The target is a DUF1868 domain-containing protein from Saccharomycetales.

Target sequence: MPPGISLSKMGRKFNADGTVNKFPGNTVVCHLPQQGNARGLFKRLLDFYRAFPILLFKNKISMLPSSSLHMTIFDCMHEYKRQSDSWPKDLPRSLPMEQCNAWMVKMLTETPFEIDLPIRLQVDKSYVEQTSHGGMDTWKVSLLPVDEKEEQKIKKLRIGIANALSIPLPSIESYKFHLTIAYLNEEFTEEESMQLKRINDEFHQEGHVVELGLPEICRFDDMFYMERLAFLGQTQ

Starting minibinder sequence: QQAIVALLKTALRRHRAARAAAGEPPPDSGPDSPDERLLDKLFLSLDKQGLGIPYEEKAAMSNQAYDEAR

Computed backbone of the complex, before any changes:
């Protein structure tokens, strides 16, 4: 390792060399199932992992483990935003993360969420790769609820989580559903950008439909693994 | 370091002002929020400069930037 390289890199989620960084927090997610209704989408996404050695930009991205592919329902807390406007109003900003996790589980499992499962999404066929190539953006699958009823169902769930945790949710209409494949750590050349655009846009045009896993209340230490603490409390 | 915090704070305030002038909604709490993406980009840029800053100091600088940009 060259002189001047830190044992703890400056990047919040990922470092310039593509290594994952310590980023403790918690979230509510739905994992992408590897079998059943989601099998076709999962198998198709594995094509990207199998193509990794021939990607022109392979040294400029950090791919998430295929076992951790998920859609976030609601980002809750993390260590780098304790002083942000998005911290729970009723929770001390200095509370240790393990206690924040326990509090979150209590609040969410004691809330009767009314949601008709499974959550159904479709890949947005009209999505065009728009990632800025200045680094720190993501390679993602853009997702749409399968219809307006499903959209309102997910929106209601997000509002319910925000309210239960006393976290501000200033704009519900601007949230973009997605599934992250990789984080981009370096600026791409024009050729690299064109390759990603071609691969991504061709995939989106296939228009896969998917039923996601059950909503999970998770903790994490980094972007590679969302550890389930509980399933989201719900009644139907 | 306070010089880094001042840089992060200034960037956050300018970014928020530019978004407000363009009529954009306030950022939400998600990892894709504009504030979060900006901080991720700034920290990654500093990483490329070879500064060896421990995790605890990075988290503190990120939080101080949020606090002071309010």
């Amino acid at each position: 390792m060259p002189p001047g390289i830190s044992l703890s890199k400056m990047g919040r989620k990922f470092n310039a060399d593509g290594t994952v960084n310590k980023f403790p927090g918690n979230t509510v997610v739905c994992h992408l199932p590897q079998q059943g209704n989601a099998r076709g989408l999962f198998k198709r996404l594995l094509d990207f992992y199998r193509a990794f050695p021939i990607l022109l930009f392979k040294n400029k991205i950090s791919m998430l483990p295929s076992s951790s592919l998920h859609m976030t329902i609601f980002d809750c807390m993390h260590e780098y935003k304790r002083q942000s406007d998005s911290w729970p109003k009723d929770l001390p900003r200095s509370l240790p993360m393990e206690q924040c996790n326990a509090w979150m589980v209590k609040m969410l499992t004691e809330t009767p969420f009314e949601i008709d499962l499974p959550i159904r999404l479709q890949v947005d066929k009209s999505y065009v790769e728009q990632t800025s190539h200045g680094g720190m953006d993501t390679w993602k699958v853009s997702l749409l609820p399968v219809d307006e009823k499903e959209e309102q169902k997910i929106k209601k769930l997000r509002i319910g989580i925000a309210n239960a945790l006393s976290i501000p949710l200033p704009s519900i209409e601007s949230y973009k559903f997605h599934l992250t494949i990789a984080y981009l750590n370096e600026e791409f050349t024009e050729e690299e950008s064109m390759q990603l655009k071609r691969i991504n846009d061709e995939f989106h045009q296939e228009g896969h439909v998917v039923e996601l896993g059950l909503p999970e209340i998770c903790r994490f230490d980094d972007m590679f693994y969302m550890e389930r603490l509980a399933f989201l409390g719900q009644t139907q | 370091q306070q010089a880094i915090v001042a840089l992060l704070k200034t960037a956050l305030r300018r970014h928020r002002a530019a978004r407000a002038a363009a009529g954009e909604p306030p950022p939400d709490s998600g990892p894709d929020s504009p504030d979060e993406r900006l901080l991720d980009k700034l920290f990654l840029s500093l990483d490329k400069q070879g500064l060896g800053i421990p995790y605890e100091e990075k988290a503190a600088m990120s939080n101080q930037a949020y606090d002071e940009a309010r």

All structures and binding effects described here are computational predictions, not measurements.

## Variant 1: E36D

E36D, in helix 2 of the starting design, is predicted to impair binding. The original glutamate forms a salt bridge with target R12 and a hydrogen bond to target H78, whereas the variant cannot be placed reliably on the target. Aspartate keeps the charge but is one methylene shorter, which suggests that reach matters here. The starting design remains the current lead.

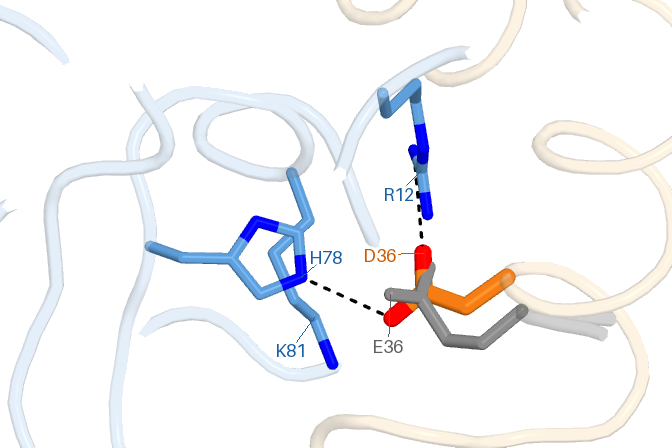
E36D with target R12, H78 and K81, showing the old side chain in gray, the new one in orange and target residues in blue. Each close-up shows one of several predicted models, with close polar atoms joined by dashes; a bond that most other predictions lack is treated as absent in the text.

## Variant 2: S29D

Predicted binding is greatly improved by S29D, in the loop between helices 1 and 2. The serine lies against target S86 and makes a backbone hydrogen bond to target K81, while the aspartate only grazes target L169, so local contacts do not explain the gain.

Farther away, binder D47 gains contact with target N15, binder L51 meets target M10, and binder I53 forms a backbone-to-backbone hydrogen bond with target S8. The altered loop may let this distant region seat better. The variant becomes the current lead.

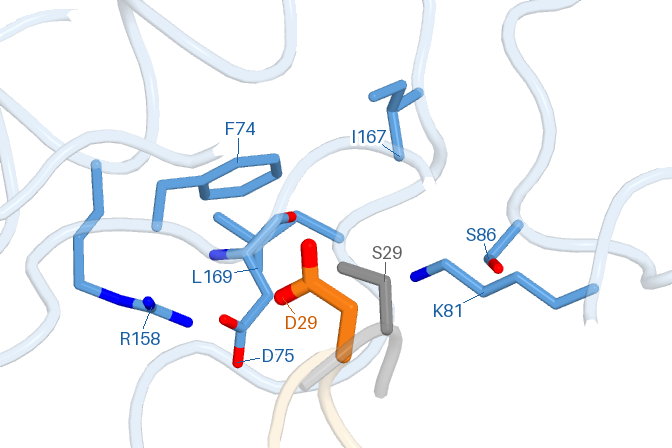
S29D with nearby target residues, including K81, S86, R158 and L169.

## Variant 3: D29T+N63I+D67V

D29T+N63I+D67V is expected to reduce affinity sharply. In helix 3 of the current lead, N63 hydrogen-bonds to the backbone of target E79, R82 and Q83, and binder D67 rests against target Q83. The variant has no dependable binding mode. An isoleucine side chain cannot form those hydrogen bonds, and threonine removes the recently gained aspartate. Either could contribute, but the substitutions are not tested separately.

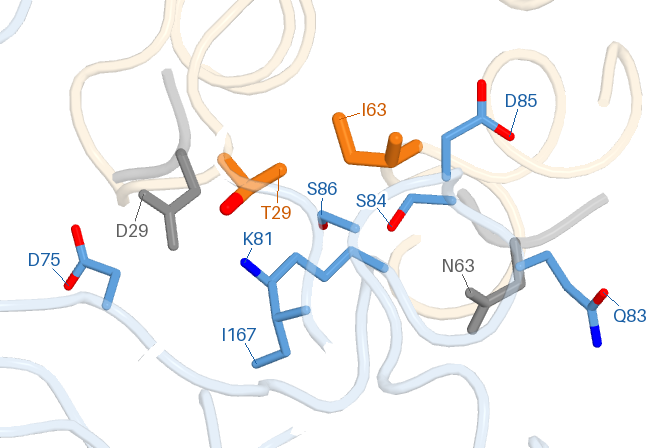
D29T and N63I laid onto the earlier design's pose, near target K81, Q83, S84 and S86.

## Variant 4: P25D+N63D+R70E

With P25D+N63D+R70E, predicted binding is greatly reduced. Binder loop position 25 gains a hydrogen bond to target S171, and binder D63 still bonds to the backbone of target R82 and Q83, though no longer to E79. At the binder's C-terminus, E70 exchanges the arginine's bond to the target Q83 backbone for one to target D85, bringing two negative charges close together.

The binder shifts, and although its D29 gains a salt bridge with target K81, helix 2 loses contacts with target H78, M10 and N15. The new interactions apparently fail to offset this disruption.

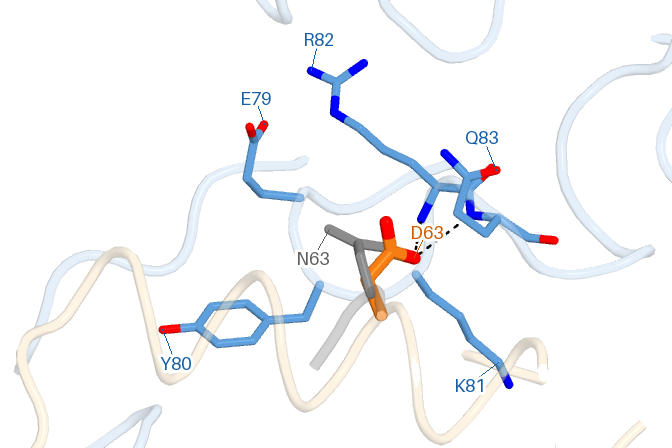
N63D beside the target segment from E79 to Q83.

## Variant 5: H15Q

H15Q, in helix 1, is expected to hurt binding. Neither histidine nor glutamine touches the target consistently, yet binder F43 loses contact with target M10, and binder L44 with target N15 and M136. The effect is probably indirect, perhaps through the way helix 1 supports helix 2. The current lead still carries S29D alone.

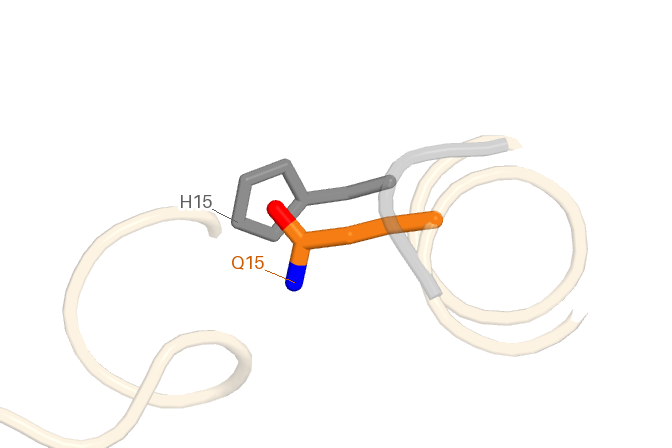
H15Q, with no target residue close enough to be drawn.

## Variant 6: P26I+L39Y+K58F

P26I+L39Y+K58F is predicted to impair binding severely. Binder P26 has no stable target contact, but binder L39 lies against target R12. Binder K58, in helix 3, hydrogen-bonds to the backbone of target K9 and G11 while touching target M10 and Y80.

No reliable complex emerges for the variant. Phenylalanine lacks the amino group that suits lysine to backbone carbonyls, which is one plausible cause. Crowding by tyrosine or a looser loop without proline may also contribute.

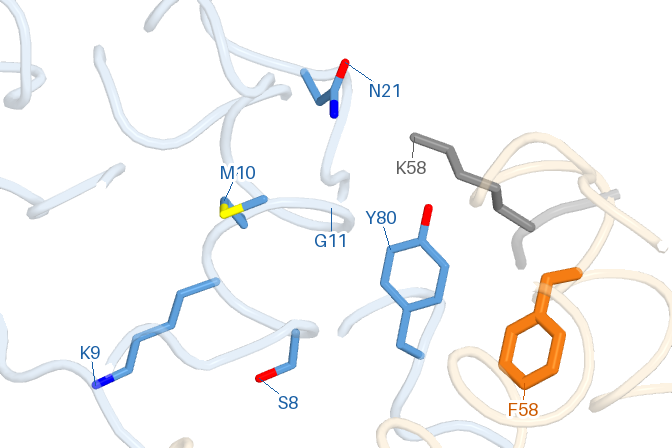
K58F among target residues including K9, M10, G11 and Y80.

## Variant 7: L44Y+D47L+K58H

A large reduction in affinity is expected from L44Y+D47L+K58H. In helix 2, binder L44 nestles against target N15, M136 and N185, and binder D47 hydrogen-bonds to the backbone of target M10 and A16. The variant's position on the target is uncertain. Leucine cannot reproduce the aspartate's side-chain bonds, histidine is shorter than lysine and mostly uncharged, and tyrosine needs more room than leucine, so all three may disturb the fit.

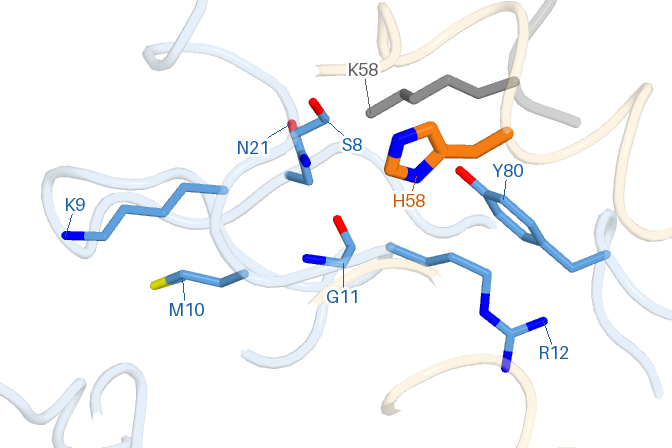
K58H with target S8 to R12, N21 and Y80.

## Variant 8: Y66S

Y66S alone greatly reduces predicted binding. The tyrosine, late in helix 3, lies against target K81, Q83 and S84, and with serine the binder has no well-defined placement. Serine retains a hydroxyl but neither the ring nor its reach, suggesting that this target loop needs a broad packing surface.

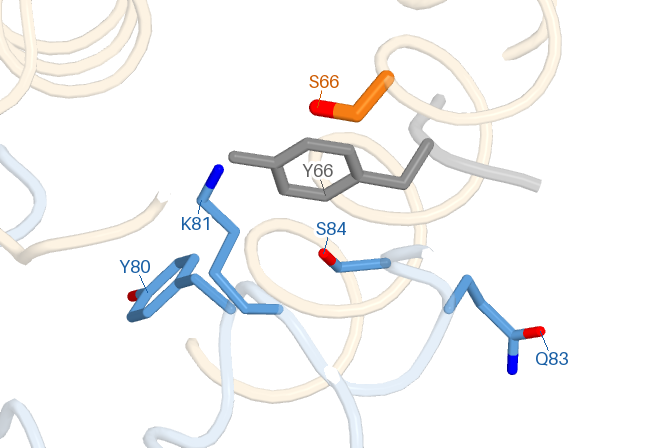
Y66S beside target Y80, K81, Q83 and S84.

## Variant 9: D40E+L51M+N63Q

D40E+L51M+N63Q is expected to hurt binding substantially. Binder D40, in helix 2, forms salt bridges with target R12 and K13, binder L51 touches target M10 from the following loop, and binder N63 bonds to the target backbone. The variant cannot be positioned with confidence. Each substitution preserves chemical character while lengthening the side chain, so the result suggests that at least one of these sites depends on exact geometry.

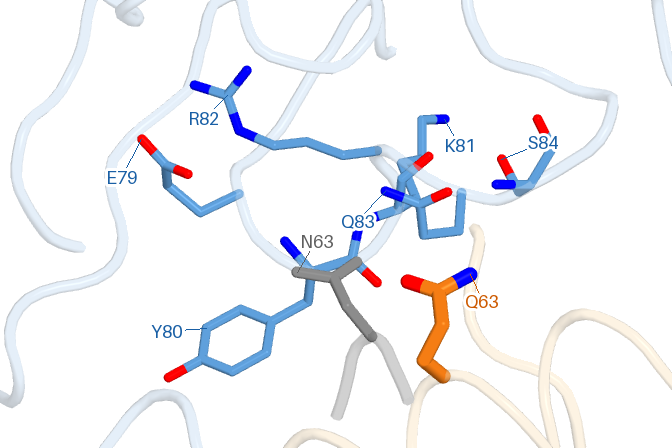
N63Q alongside target residues E79 to S84.

## Variant 10: D32Y+F43H+A59V

Predicted binding is much reduced for D32Y+F43H+A59V. In the current lead, loop residue D32 only brushes target K140, K176 and H178. Binder F43 covers target M10, G11 and R12, and binder A59 sits against target Y80. The variant yields no trustworthy arrangement, so the cause is unresolved. Histidine offers a smaller, more polar ring than phenylalanine, and branched valine may crowd target Y80 or weaken helix 3.

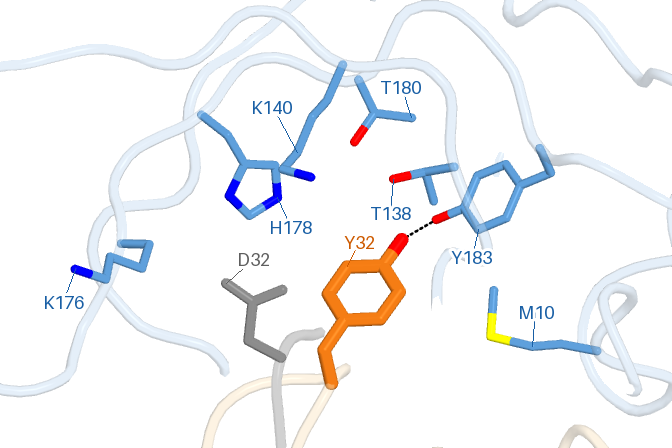
D32Y with target residues including T138, K140, K176 and H178.

## Variant 11: D28S+K41H+F43L

D28S+K41H+F43L is predicted to impair binding strongly. Binder position 28 makes only glancing contacts before and after. Position 41, in helix 2, switches from target M136 to target L7, and binder L43 retains target G11 but not M10 or R12.

The binder moves, losing the hydrogen bond from its E36 to target H78 and the salt bridge from its D40 to target K13, although both acids find other contacts. Removing the aromatic ring may unseat helix 2, but that effect is not isolated.

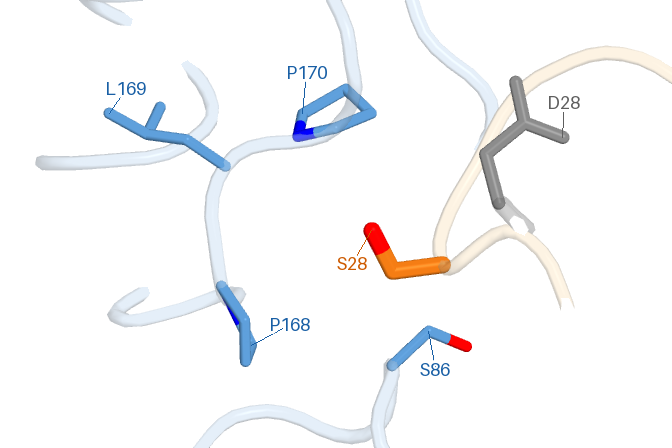
D28S, with the old binder laid onto the new pose, near target S86, P168, L169 and P170.

## Variant 12: D40E+I53Y+Y55W

D40E+I53Y+Y55W is expected to reduce affinity markedly. Binder I53, in the loop before helix 3, pairs its backbone with target S8 and touches target M10, while binder Y55 fits against target K22, P24 and Y80. No reliable binding mode is found for the variant. The larger aromatics may not fit, and glutamate may misalign the salt bridges at binder position 40. The S29D design remains the current lead.

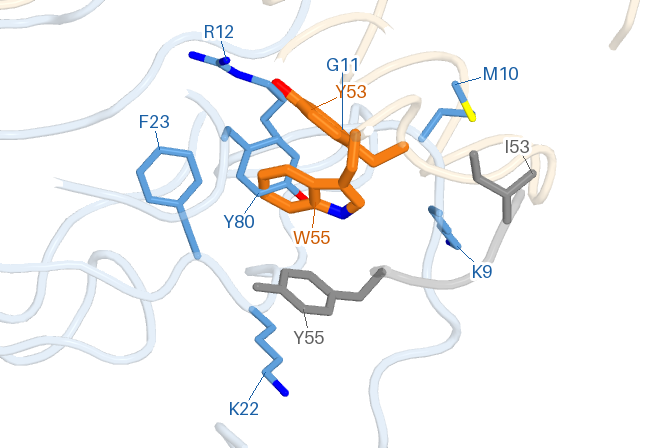
Y55W and I53Y laid onto the earlier design's pose, near target M10, K22, F23 and Y80.

## Variant 13: H15Q+P31D+P54S

H15Q+P31D+P54S is predicted to improve binding. Binder P31, in the first loop, simply rests against target D75. Aspartate adds salt bridges with target K13 and K81, a hydrogen bond to target H78 and a backbone hydrogen bond to target D75. The two lysines plausibly offset the like charge of that neighboring acid.

Binder Q15 has no consistent target contact, and binder S54 only skims target S6 to S8. The contacts point toward P31D, particularly as H15Q alone is unfavorable, but no variant isolates its contribution. All three substitutions join S29D in the current lead.

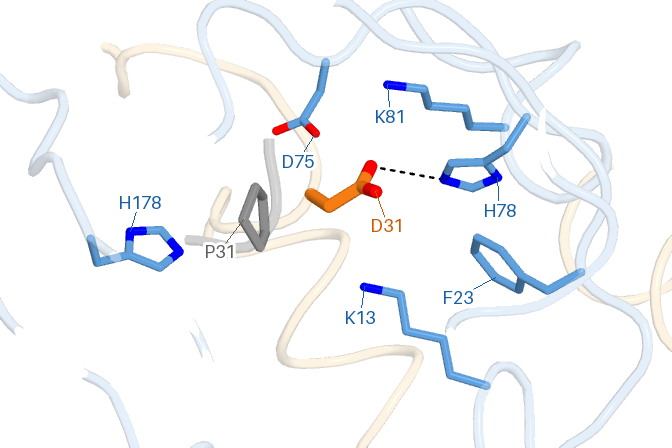
P31D with target K13, F23, D75, H78, K81 and H178.

## Variant 14: D28W+D29F+L44M

For D28W+D29F+L44M, predicted binding is sharply reduced. In the current lead, binder D28 now forms a salt bridge with target R158, binder D29 makes only light contacts, and binder L44 meets target N15, A16, M136 and N185. The variant has no dependable placement. Replacing two loop acids with bulky aromatics rules out that salt bridge and may reshape the loop, while the effect of methionine cannot be separated.

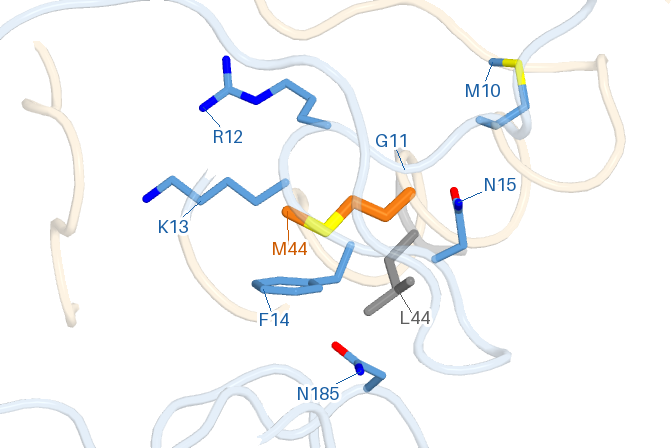
L44M laid onto the earlier design's pose, with target M10 to N15 and N185.

## Variant 15: D31E

D31E is expected to reduce affinity. Glutamate keeps the salt bridge with target K13 and gains a hydrogen bond to target Y183, but loses the links to target K81 and H78 while staying near the negative charge of target D75. Binder R70 also loses a salt bridge with target D85. The shorter aspartate appears better placed to engage both lysines, and it is retained.

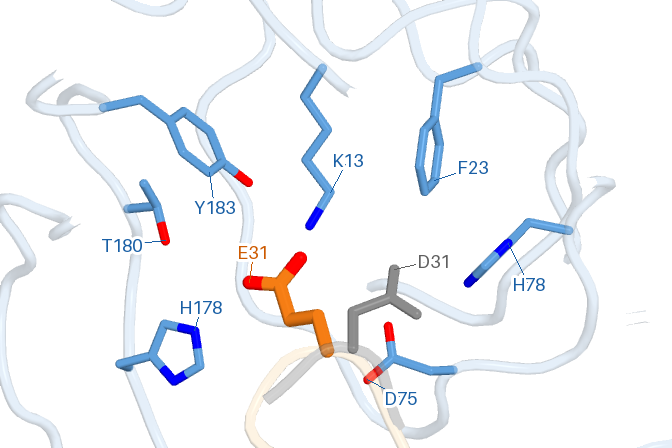
D31E with target residues including K13, D75, H78 and Y183.

## Variant 16: D31E+F43W+I53F

D31E+F43W+I53F is predicted to impair binding greatly. Here binder E31 touches target H178 and stays close to target D75 with no compensating salt bridge. Binder W43 keeps target G11 and R12 but loses M10, and binder F53 makes no lasting contact.

The binder shifts, breaking the salt bridge from its R37 to target D137 and the hydrogen bonds from its S62 to target R12 and Y80. The loss exceeds that of D31E alone, suggesting that one or both larger aromatics fit poorly around target M10.

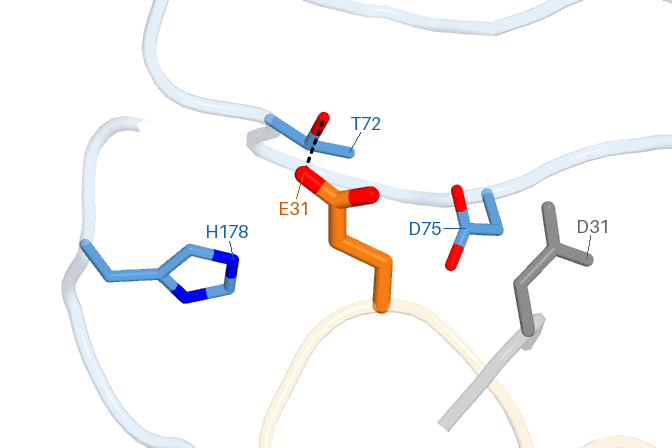
D31E, with the old binder laid onto the new pose, near target T72, D75 and H178.

## Final design and target preferences

The best design is variant 13, which carries H15Q+S29D+P31D+P54S. Its predicted binding is greatly improved over the starting design, and its interface is modelled with confidence.

Final sequence: QQAIVALLKTALRRQRAARAAAGEPPPDDGDDSPDERLLDKLFLSLDKQGLGISYEEKAAMSNQAYDEAR

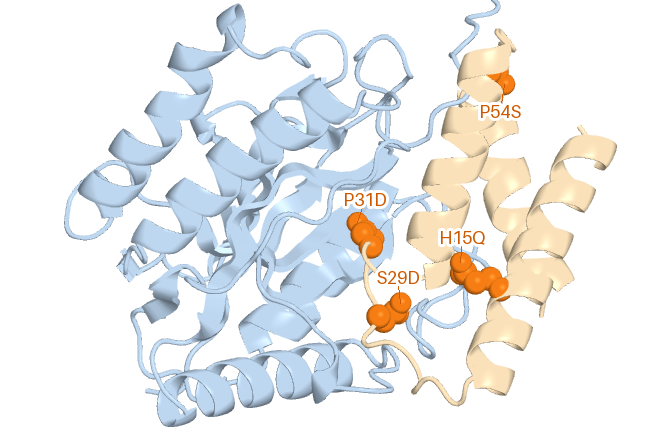
The final complex, with the target in pale blue, the binder in pale orange and the side chains that differ from the start as orange spheres.

The predictions favor acidic binder residues of specific lengths facing target R12, K13, H78 and K81. Single substitutions support aspartate over glutamate at binder position 31 and the reverse at 36. Binder D40 bridges target R12 and K13, though it is only changed in combination. Aspartate is also strongly favored over serine at binder position 29, despite little direct contact.

Around target M10, the favored binder presents hydrophobic F43, L51 and I53, with L44 against target N15 and M136, while its polar D47 and K58 bond to the target backbone. Along target E79 to S84, it uses Y55 and a small A59 for packing, S62 and N63 for hydrogen bonds, and a large aromatic at 66. Of these positions, only 66 is tested alone, so the rest are inferred from contacts and combined substitutions.

The predictions argue against shrinking binder Y66 to serine and, less directly, against adding bulk around target M10, replacing the binder's loop acids with aromatics, or exchanging side chains that bond to the target backbone for hydrophobic ones. Even a substitution that preserves charge can reduce predicted binding when it changes the side chain's reach.